# An antibody against an acidic face of ThiS

How can an antibody grip a surface rich in carboxylates, which give up their water reluctantly? This site on the bacterial thiamine biosynthesis protein ThiS poses that problem with an acidic helix and loop beside a lysine-bearing strand. All structures and outcomes here are computed, reflecting how good an interface looks to a model, and none has been tested experimentally.

Target sequence: MITVDDKKIEWFDGMSVADMLEDMEHTEFCAAVRLNSRIVSSPNFSATRIPDHSIIQTLPLIAGG

Starting antibody Fv: VH: EVQLVESGGGLVQPGGSLRLSCAASGFTSSNIRMHWVRQAPGKGLEWVAYINARWGSISYADSVKGRFTISADTSKNTAYLQMNSLRAEDTAVYYCARLIYEDDGGYISYRSRPFAYWGQGTLVTVSS VL: DIQMTQSPSSLSASVGDRVTITCRASQSIYNYVAWYQQKPGKAPKLLIYSASKLQSGVPSRFSGSRSGTDFTLTISSLQPEDFATYYCQQQGRRSSTFGQGTKVEIK

Predicted complex (target, then binder):
Amino acid sequence: MITVDDKKIEWFDGMSVADMLEDMEHTEFCAAVRLNSRIVSSPNFSATRIPDHSIIQTLPLIAGG
Amino acid sequence: EVQLVESGGGLVQPGGSLRLSCAASGFTSSNIRMHWVRQAPGKGLEWVAYINARWGSISYADSVKGRFTISADTSKNTAYLQMNSLRAEDTAVYYCARLIYEDDGGYISYRSRPFAYWGQGTLVTVSS
Amino acid sequence: DIQMTQSPSSLSASVGDRVTITCRASQSIYNYVAWYQQKPGKAPKLLIYSASKLQSGVPSRFSGSRSGTDFTLTISSLQPEDFATYYCQQQGRRSSTFGQGTKVEIK
Repeated sequence: MITVDDKKIEWFDGMSVADMLEDMEHTEFCAAVRLNSRIVSSPNFSATRIPDHSIIQTLPLIAGG
Repeated sequence: EVQLVESGGGLVQPGGSLRLSCAASGFTSSNIRMHWVRQAPGKGLEWVAYINARWGSISYADSVKGRFTISADTSKNTAYLQMNSLRAEDTAVYYCARLIYEDDGGYISYRSRPFAYWGQGTLVTVSS
Repeated sequence: DIQMTQSPSSLSASVGDRVTITCRASQSIYNYVAWYQQKPGKAPKLLIYSASKLQSGVPSRFSGSRSGTDFTLTISSLQPEDFATYYCQQQGRRSSTFGQGTKVEIK
């Protein structure tokens, strides 16, 4: 299990940040996450693997505009 | 009120094509995460395809790979199933179905996500 | 690939009977099983999820249980509105597998 915004989510070997966001509701506008102590922005979601037992925070970005 | 409405079914000859639509309304998410499930006359339920439009994830049952294409238009809150090279065994009522978020004591598992929302179905008949 | 083998394919019962339908998974799937009711000409309706949890609005005479890879739907006292076809379902991350169905008919 991993923890995302204080919710437990099922983990699997090879899980990426993109996989994690796919399994969640209401992540349509998520542009970055904090993975443990590291910031991962949306261009790197698919390439970034999540270790089991990680703690993640979704970071809403305010759109420039 | 949450609603799913299929359309586009009809009679078509073998080798023909049809495009089904699944229009959604009343959901709180702007994403489209949708399954197609079919049921041949007098037969059981068969899963066909899946899309998650935001993340670009798509899956097909082996029986339809290479012939069916699932897609979505999030601006219309609508998923589509393009069915090509149709065969007699594709004759069925086609349902769209949607998972719900399930907060089971603070756990989210994709494997415990039931199909809580179904459309009425649209009939596809493939006959000479 | 996970197979869901459902039995029986049909049964006849009277109002008030206890009805039991089983579904066996081809491998361990923990409690990731749902049960659906379907009446002729209608879409399936969710009854049970996570093997044993009752969906909102479903009467308490319906219950589900798990023993290893064996899953059971029970109707404790069959009512006239319960004559229908029932399906078990395993939900994968991006796919799903249904049992073959059980038609429950009035005796």

Numbering runs sequentially along each chain, and antibody residues are marked heavy or light. Each variant is built on and compared with the reference, the best design so far.

## CDR-H3 and the light-chain loops

What happens with heavy I108->D and R111->K together? The variant is a much poorer predicted binder. In the reference, heavy I108 lies against target K7 and shares a backbone hydrogen bond with target K8, while heavy R111 grazes target E10. The variant cannot be placed reliably. Charging a hydrophobic contact may be costly, but neither mutation is tested alone.

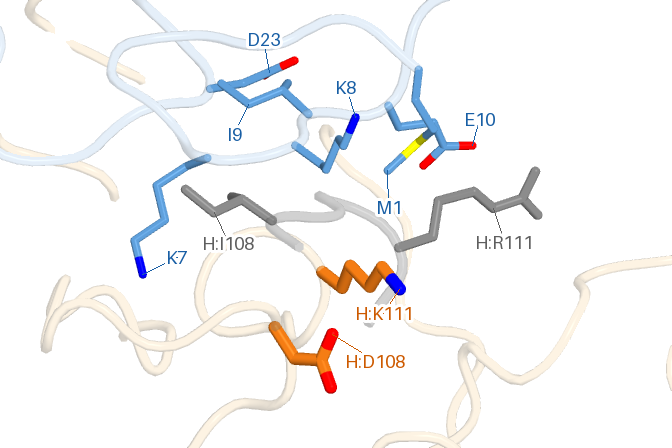
Heavy I108->D and R111->K overlaid on the reference pose, with old side chains gray, new ones orange and target residues, including K7, K8 and E10, blue. The close-ups each come from a single predicted structure, whose polar contacts are dashed; the description keeps to bonds found in a majority of the models.

How does light R94->F fare? It is predicted to diminish binding. The arginine forms salt bridges with D19 and E22 on the target helix. Phenylalanine cannot pair with either acid, which may explain why no dependable pose emerges.

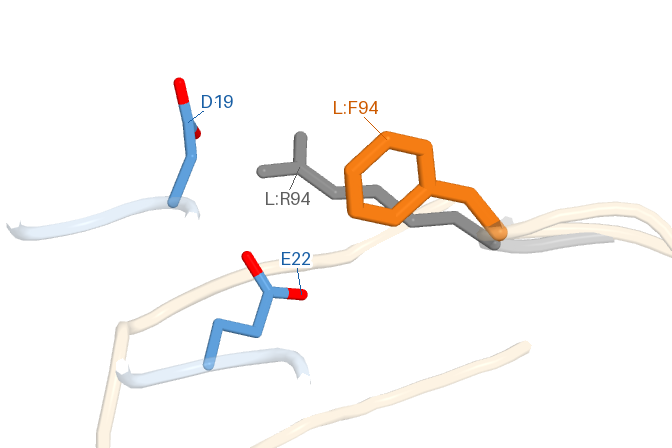
Light R94->F overlaid on the reference pose beside target D19 and E22.

What about light Y30->G? Predicted binding is about the same. Neither residue at this CDR-L1 position keeps contact with the target, so the ring seems dispensable. Ties are not carried forward, and tyrosine stays.

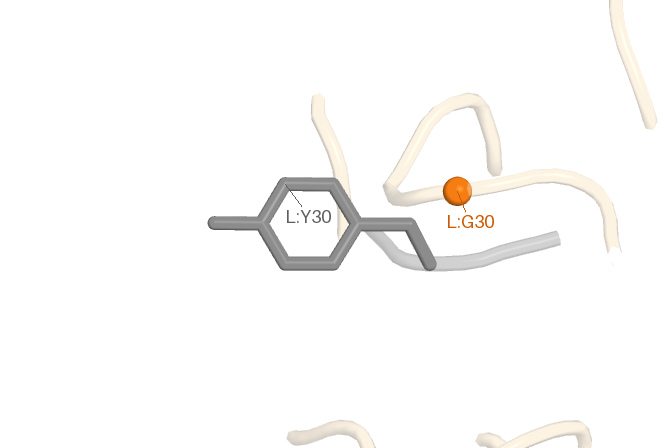
Light Y30->G, with no target residue close enough to draw.

What does heavy G106->E do? Expected affinity hardly moves. Both residues make a backbone hydrogen bond with target K8, an interaction that needs no side-chain atoms.

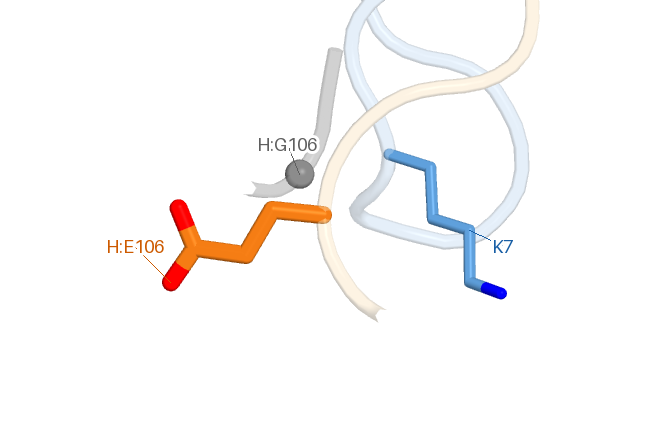
Heavy G106->E beside target K7.

## Around the target's acidic loop and helix

What follows from heavy T28->K with R111->D? By the model, this variant is far less likely to bind. Heavy T28 hydrogen-bonds to target H26 in the reference, and heavy R111 brushes target E10. Aspartate might repel that glutamate, but the new pose is uncertain and either mutation could be responsible.

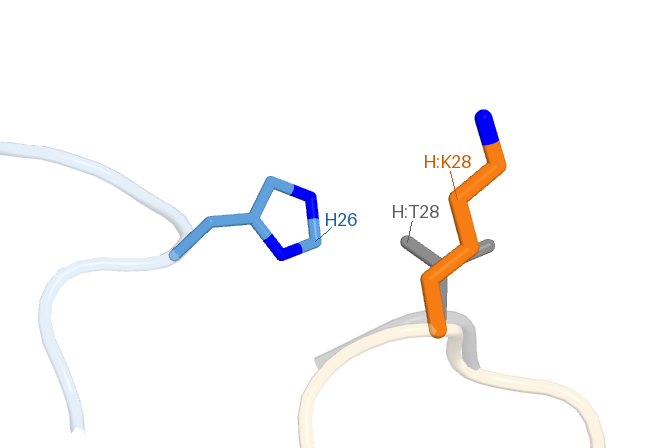
Heavy T28->K overlaid on the reference pose near target H26.

How does heavy Y50->D compare? It is expected to reduce affinity sharply. The tyrosine hydrogen-bonds to target E22, whereas the variant has no trustworthy pose. Aspartate probably both loses that bond and brings like charges together.

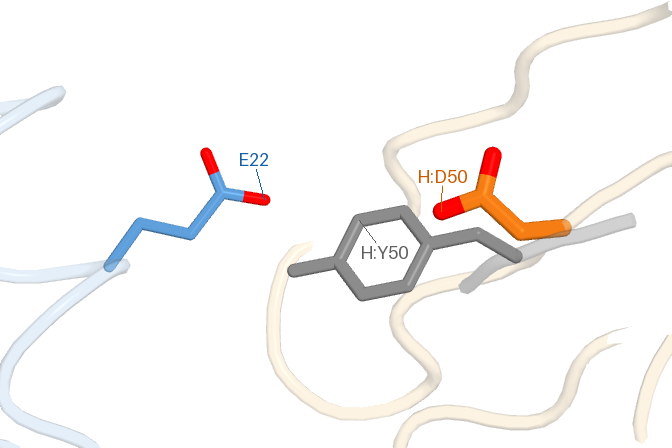
Heavy Y50->D beside target E22.

What if heavy N52->R accompanies light R93->K? Predicted binding drops steeply. Heavy N52 rests on target E22 and bonds to its backbone. Light R93 lies against target F12 and D19, bonds to the latter's backbone, and forms salt bridges with target D19, E22 and D23. No reliable pose remains. Added positive charge seems insufficient here, though the two effects cannot be separated.

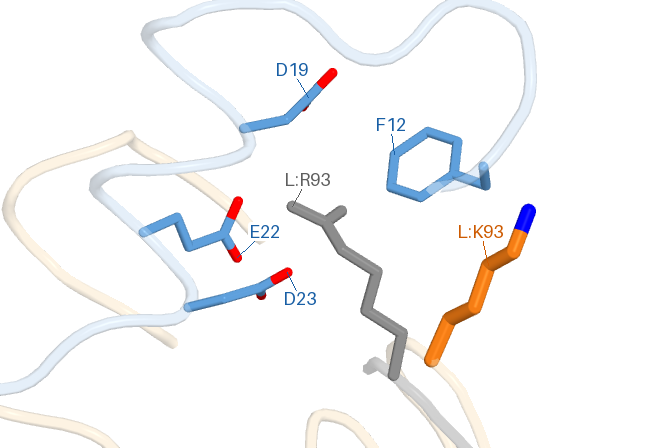
Light R93->K overlaid on the reference pose among target F12, D19, E22 and D23.

## CDR-H3 and its neighbouring loops

What comes of heavy R54->L with Y107->V? The variant is about as likely to bind, by the model. Leucine gives up arginine's hydrogen bond to the target E28 backbone but touches target E28 and F29. Valine keeps tyrosine's contacts with target M1 and K8, adding I9 and E10. Elsewhere, light R93 loses its salt bridge to target E22. New packing may offset the lost polar bonds.

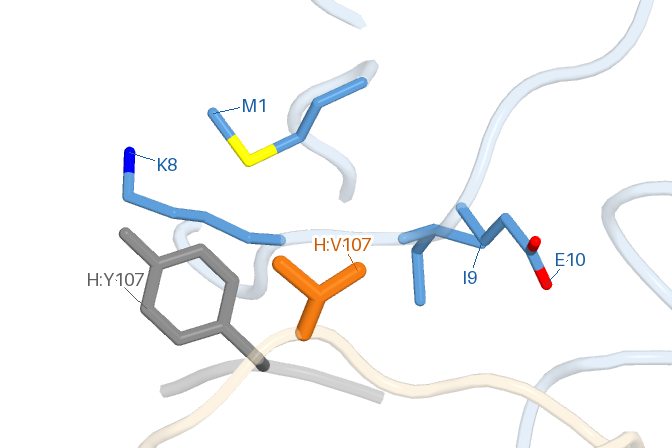
Heavy Y107->V with target M1, K8, I9 and E10.

And heavy Y110->R with light R93->G? The pair makes a poorer predicted binder. Heavy Y110 only skims target D23, while glycine removes the side chain through which light R93 engages the helix acids. That loss is a plausible cause, but it is not isolated, and the variant's placement is unresolved.

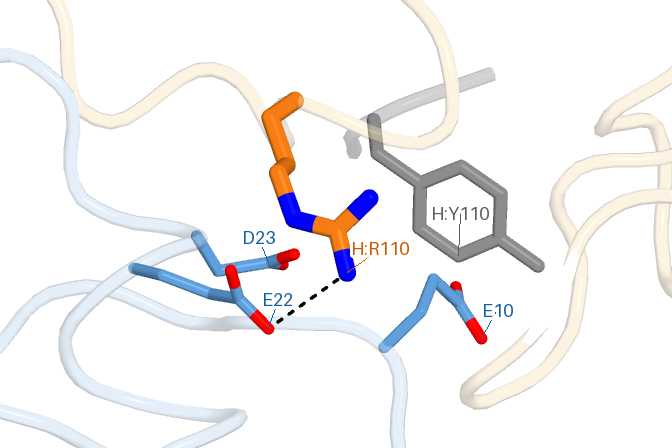
Heavy Y110->R near target E10, E22 and D23.

What is the effect of heavy E102->I? It is predicted to boost binding, and the variant becomes the reference. Neither residue holds a target contact, so contacts do not explain the gain. Removing a negative charge may ease repulsion from the acidic target.

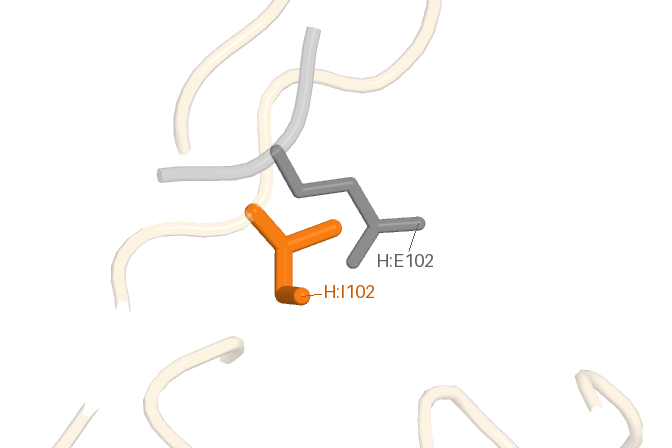
Heavy E102->I, with no target residue in drawing range.

## Side chains facing the helix

How does light R94->K perform? It is expected to reduce affinity. Lysine retains the salt bridges to target D19 and E22, but heavy S29 loses its bond to target E28 and heavy D103 its bridge to target K7. New links, including heavy R113 to target E25, apparently do not compensate. Arginine's broad, flat guanidinium may hold the acids in a better geometry.

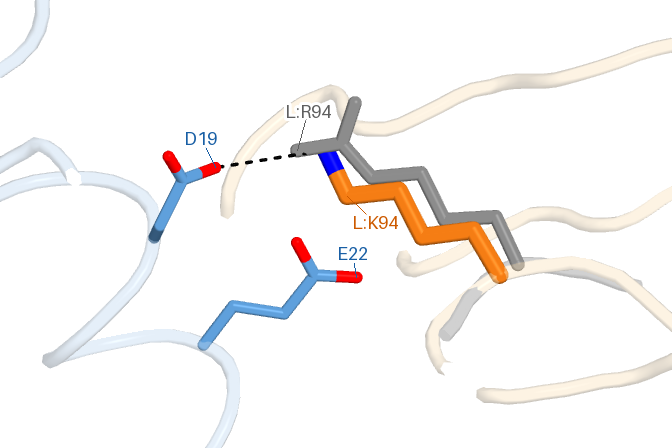
Light R94->K beside target D19 and E22.

What about light R94->Y? This is a much poorer predicted binder. Tyrosine hydrogen-bonds to target D19 and leans on target E22, replacing the salt bridges, and light R93 also loses its bridge to target D19. Neutral contacts seem a weak substitute for charge pairing.

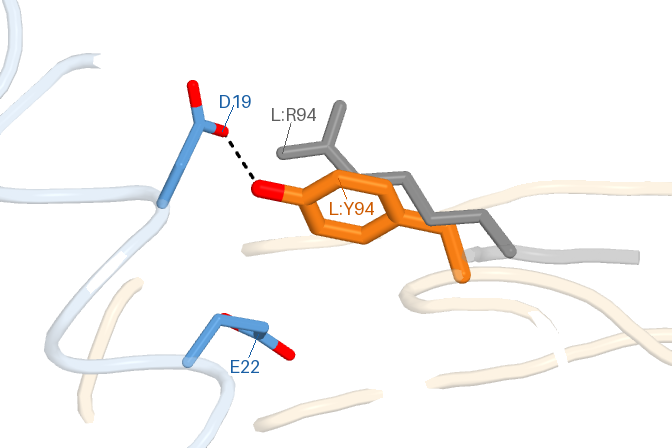
Light R94->Y beside target D19 and E22.

What does heavy W55->R bring? It is predicted to diminish binding greatly. Tryptophan covers target L21, E22 and F45, of which arginine keeps only L21. Heavy S29 also loses its bond to target E28. Despite new packing elsewhere, this partly hydrophobic patch appears to need the broad ring.

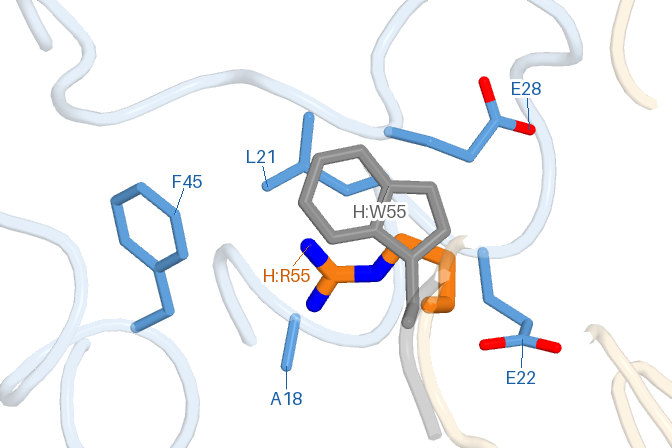
Heavy W55->R near target L21, E22 and F45, with the old binder overlaid on the new pose.

## In and behind the contact surface

What results from heavy M34->I with L99->D? The pair is expected to enhance affinity, and both mutations join the reference. Neither position steadily touches the target before or after, and heavy R33 loses its bond to the target E22 backbone. The contacts leave the gain unexplained, and neither mutation can be credited alone.

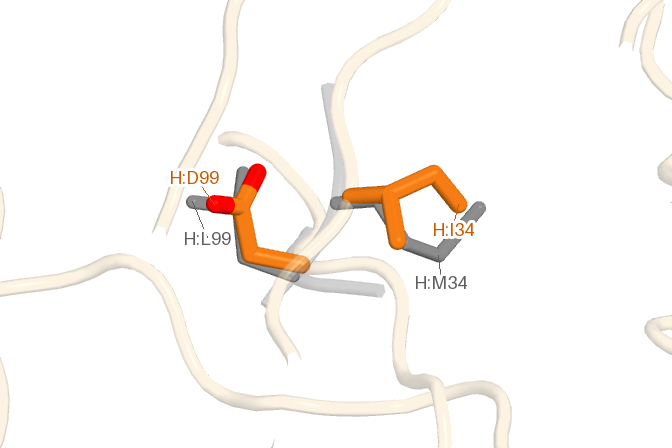
Heavy M34->I and L99->D, with no target residue near enough to show.

How does light R94->F fare in this reference? By the model, the variant is far less likely to bind. The salt bridges to target D19 and E22 vanish, and phenylalanine finds no lasting contact. A hydrogen bond gained between heavy W55 and the target L21 backbone seems unable to make up the difference.

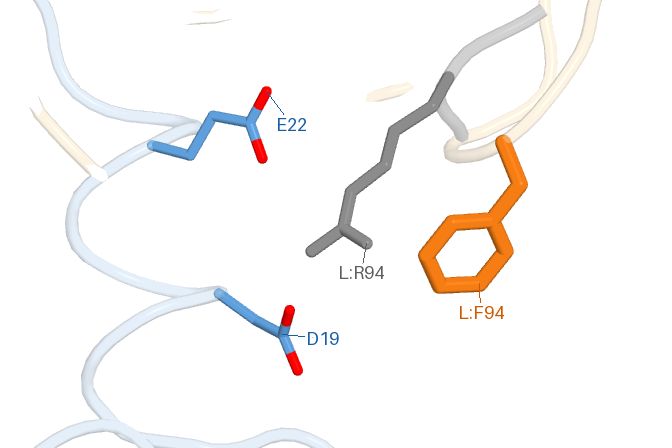
Light R94->F beside target D19 and E22.

What does heavy R54->L do alone? Predicted binding stays roughly level. Arginine touches target E28 and bonds to the backbone of target E28 and C30. Leucine instead rests on target T27, while heavy W55 gains packing and a backbone bond at target H26. This target loop seems to accept either arrangement.

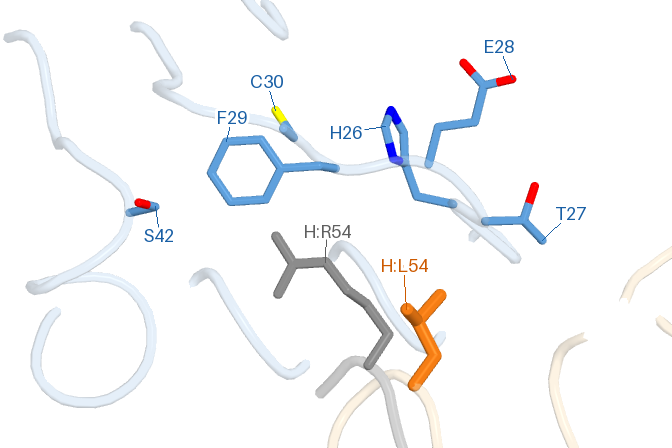
Heavy R54->L near target H26, T27, E28, F29 and C30.

What happens with heavy S112->N? The variant is a better predicted binder and becomes the reference. Neither serine nor asparagine has a stable target contact, so an influence on CDR-H3 shape is only a guess.

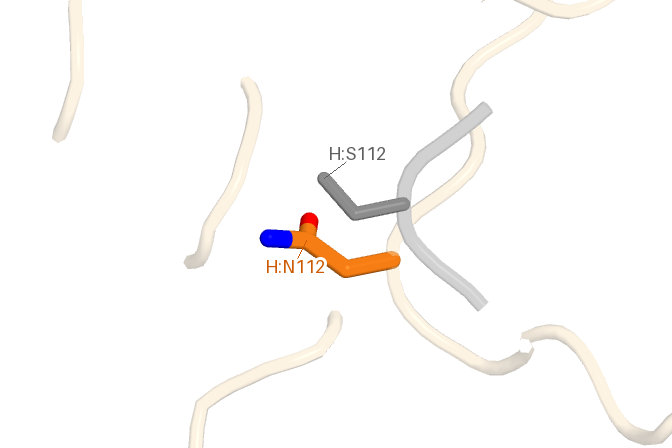
Heavy S112->N, with no target residue close enough to draw.

How does heavy G106->F compare? It is predicted to diminish binding. The backbone hydrogen bond to target K8 gives way to a glancing touch. Since glutamate is tolerated here, the trouble is probably the bulky ring rather than the loss of glycine.

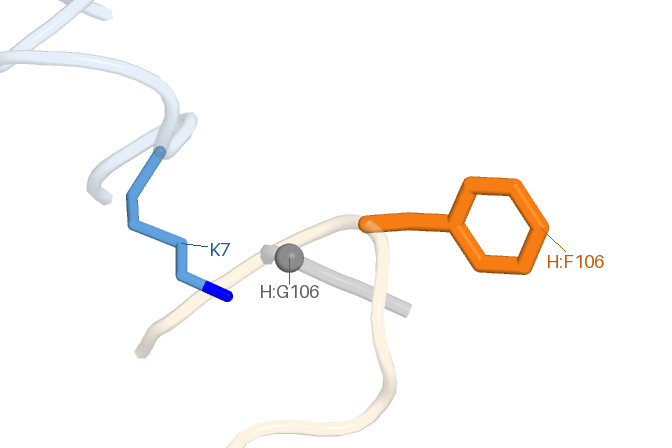
Heavy G106->F beside target K7.

## The whole interface

The best design carries heavy M34->I, L99->D, E102->I and S112->N, and is a far better predicted binder than the start.

Final sequence: VH: EVQLVESGGGLVQPGGSLRLSCAASGFTSSNIRIHWVRQAPGKGLEWVAYINARWGSISYADSVKGRFTISADTSKNTAYLQMNSLRAEDTAVYYCARDIYIDDGGYISYRNRPFAYWGQGTLVTVSS VL: DIQMTQSPSSLSASVGDRVTITCRASQSIYNYVAWYQQKPGKAPKLLIYSASKLQSGVPSRFSGSRSGTDFTLTISSLQPEDFATYYCQQQGRRSSTFGQGTKVEIK

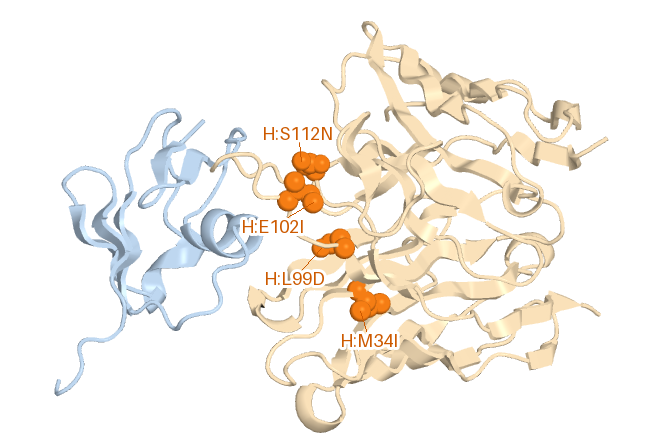
The final complex, with the target pale blue, the binder pale orange and side chains that differ from the start as orange spheres.

At the target helix, the predictions favor arginines at light 93 and 94, both pairing with target D19 and E22, the former also reaching target D23. They favor hydroxyl donors at heavy Y50 and S57 for target E22, and a broad aromatic at heavy W55 over target A18, L21 and E22.

Along the target strand, they favor backbone pairing from heavy G106 and I108 to target K8, with hydrophobic packing from heavy Y107 and I108. Heavy 54 accepts arginine or leucine. All the retained mutations lie at positions without steady target contact, so such positions deserve exploring.

The predictions argue against replacing light R94, even with lysine, placing an acid at heavy 50, trading heavy W55 for arginine, or putting a bulky ring at heavy 106.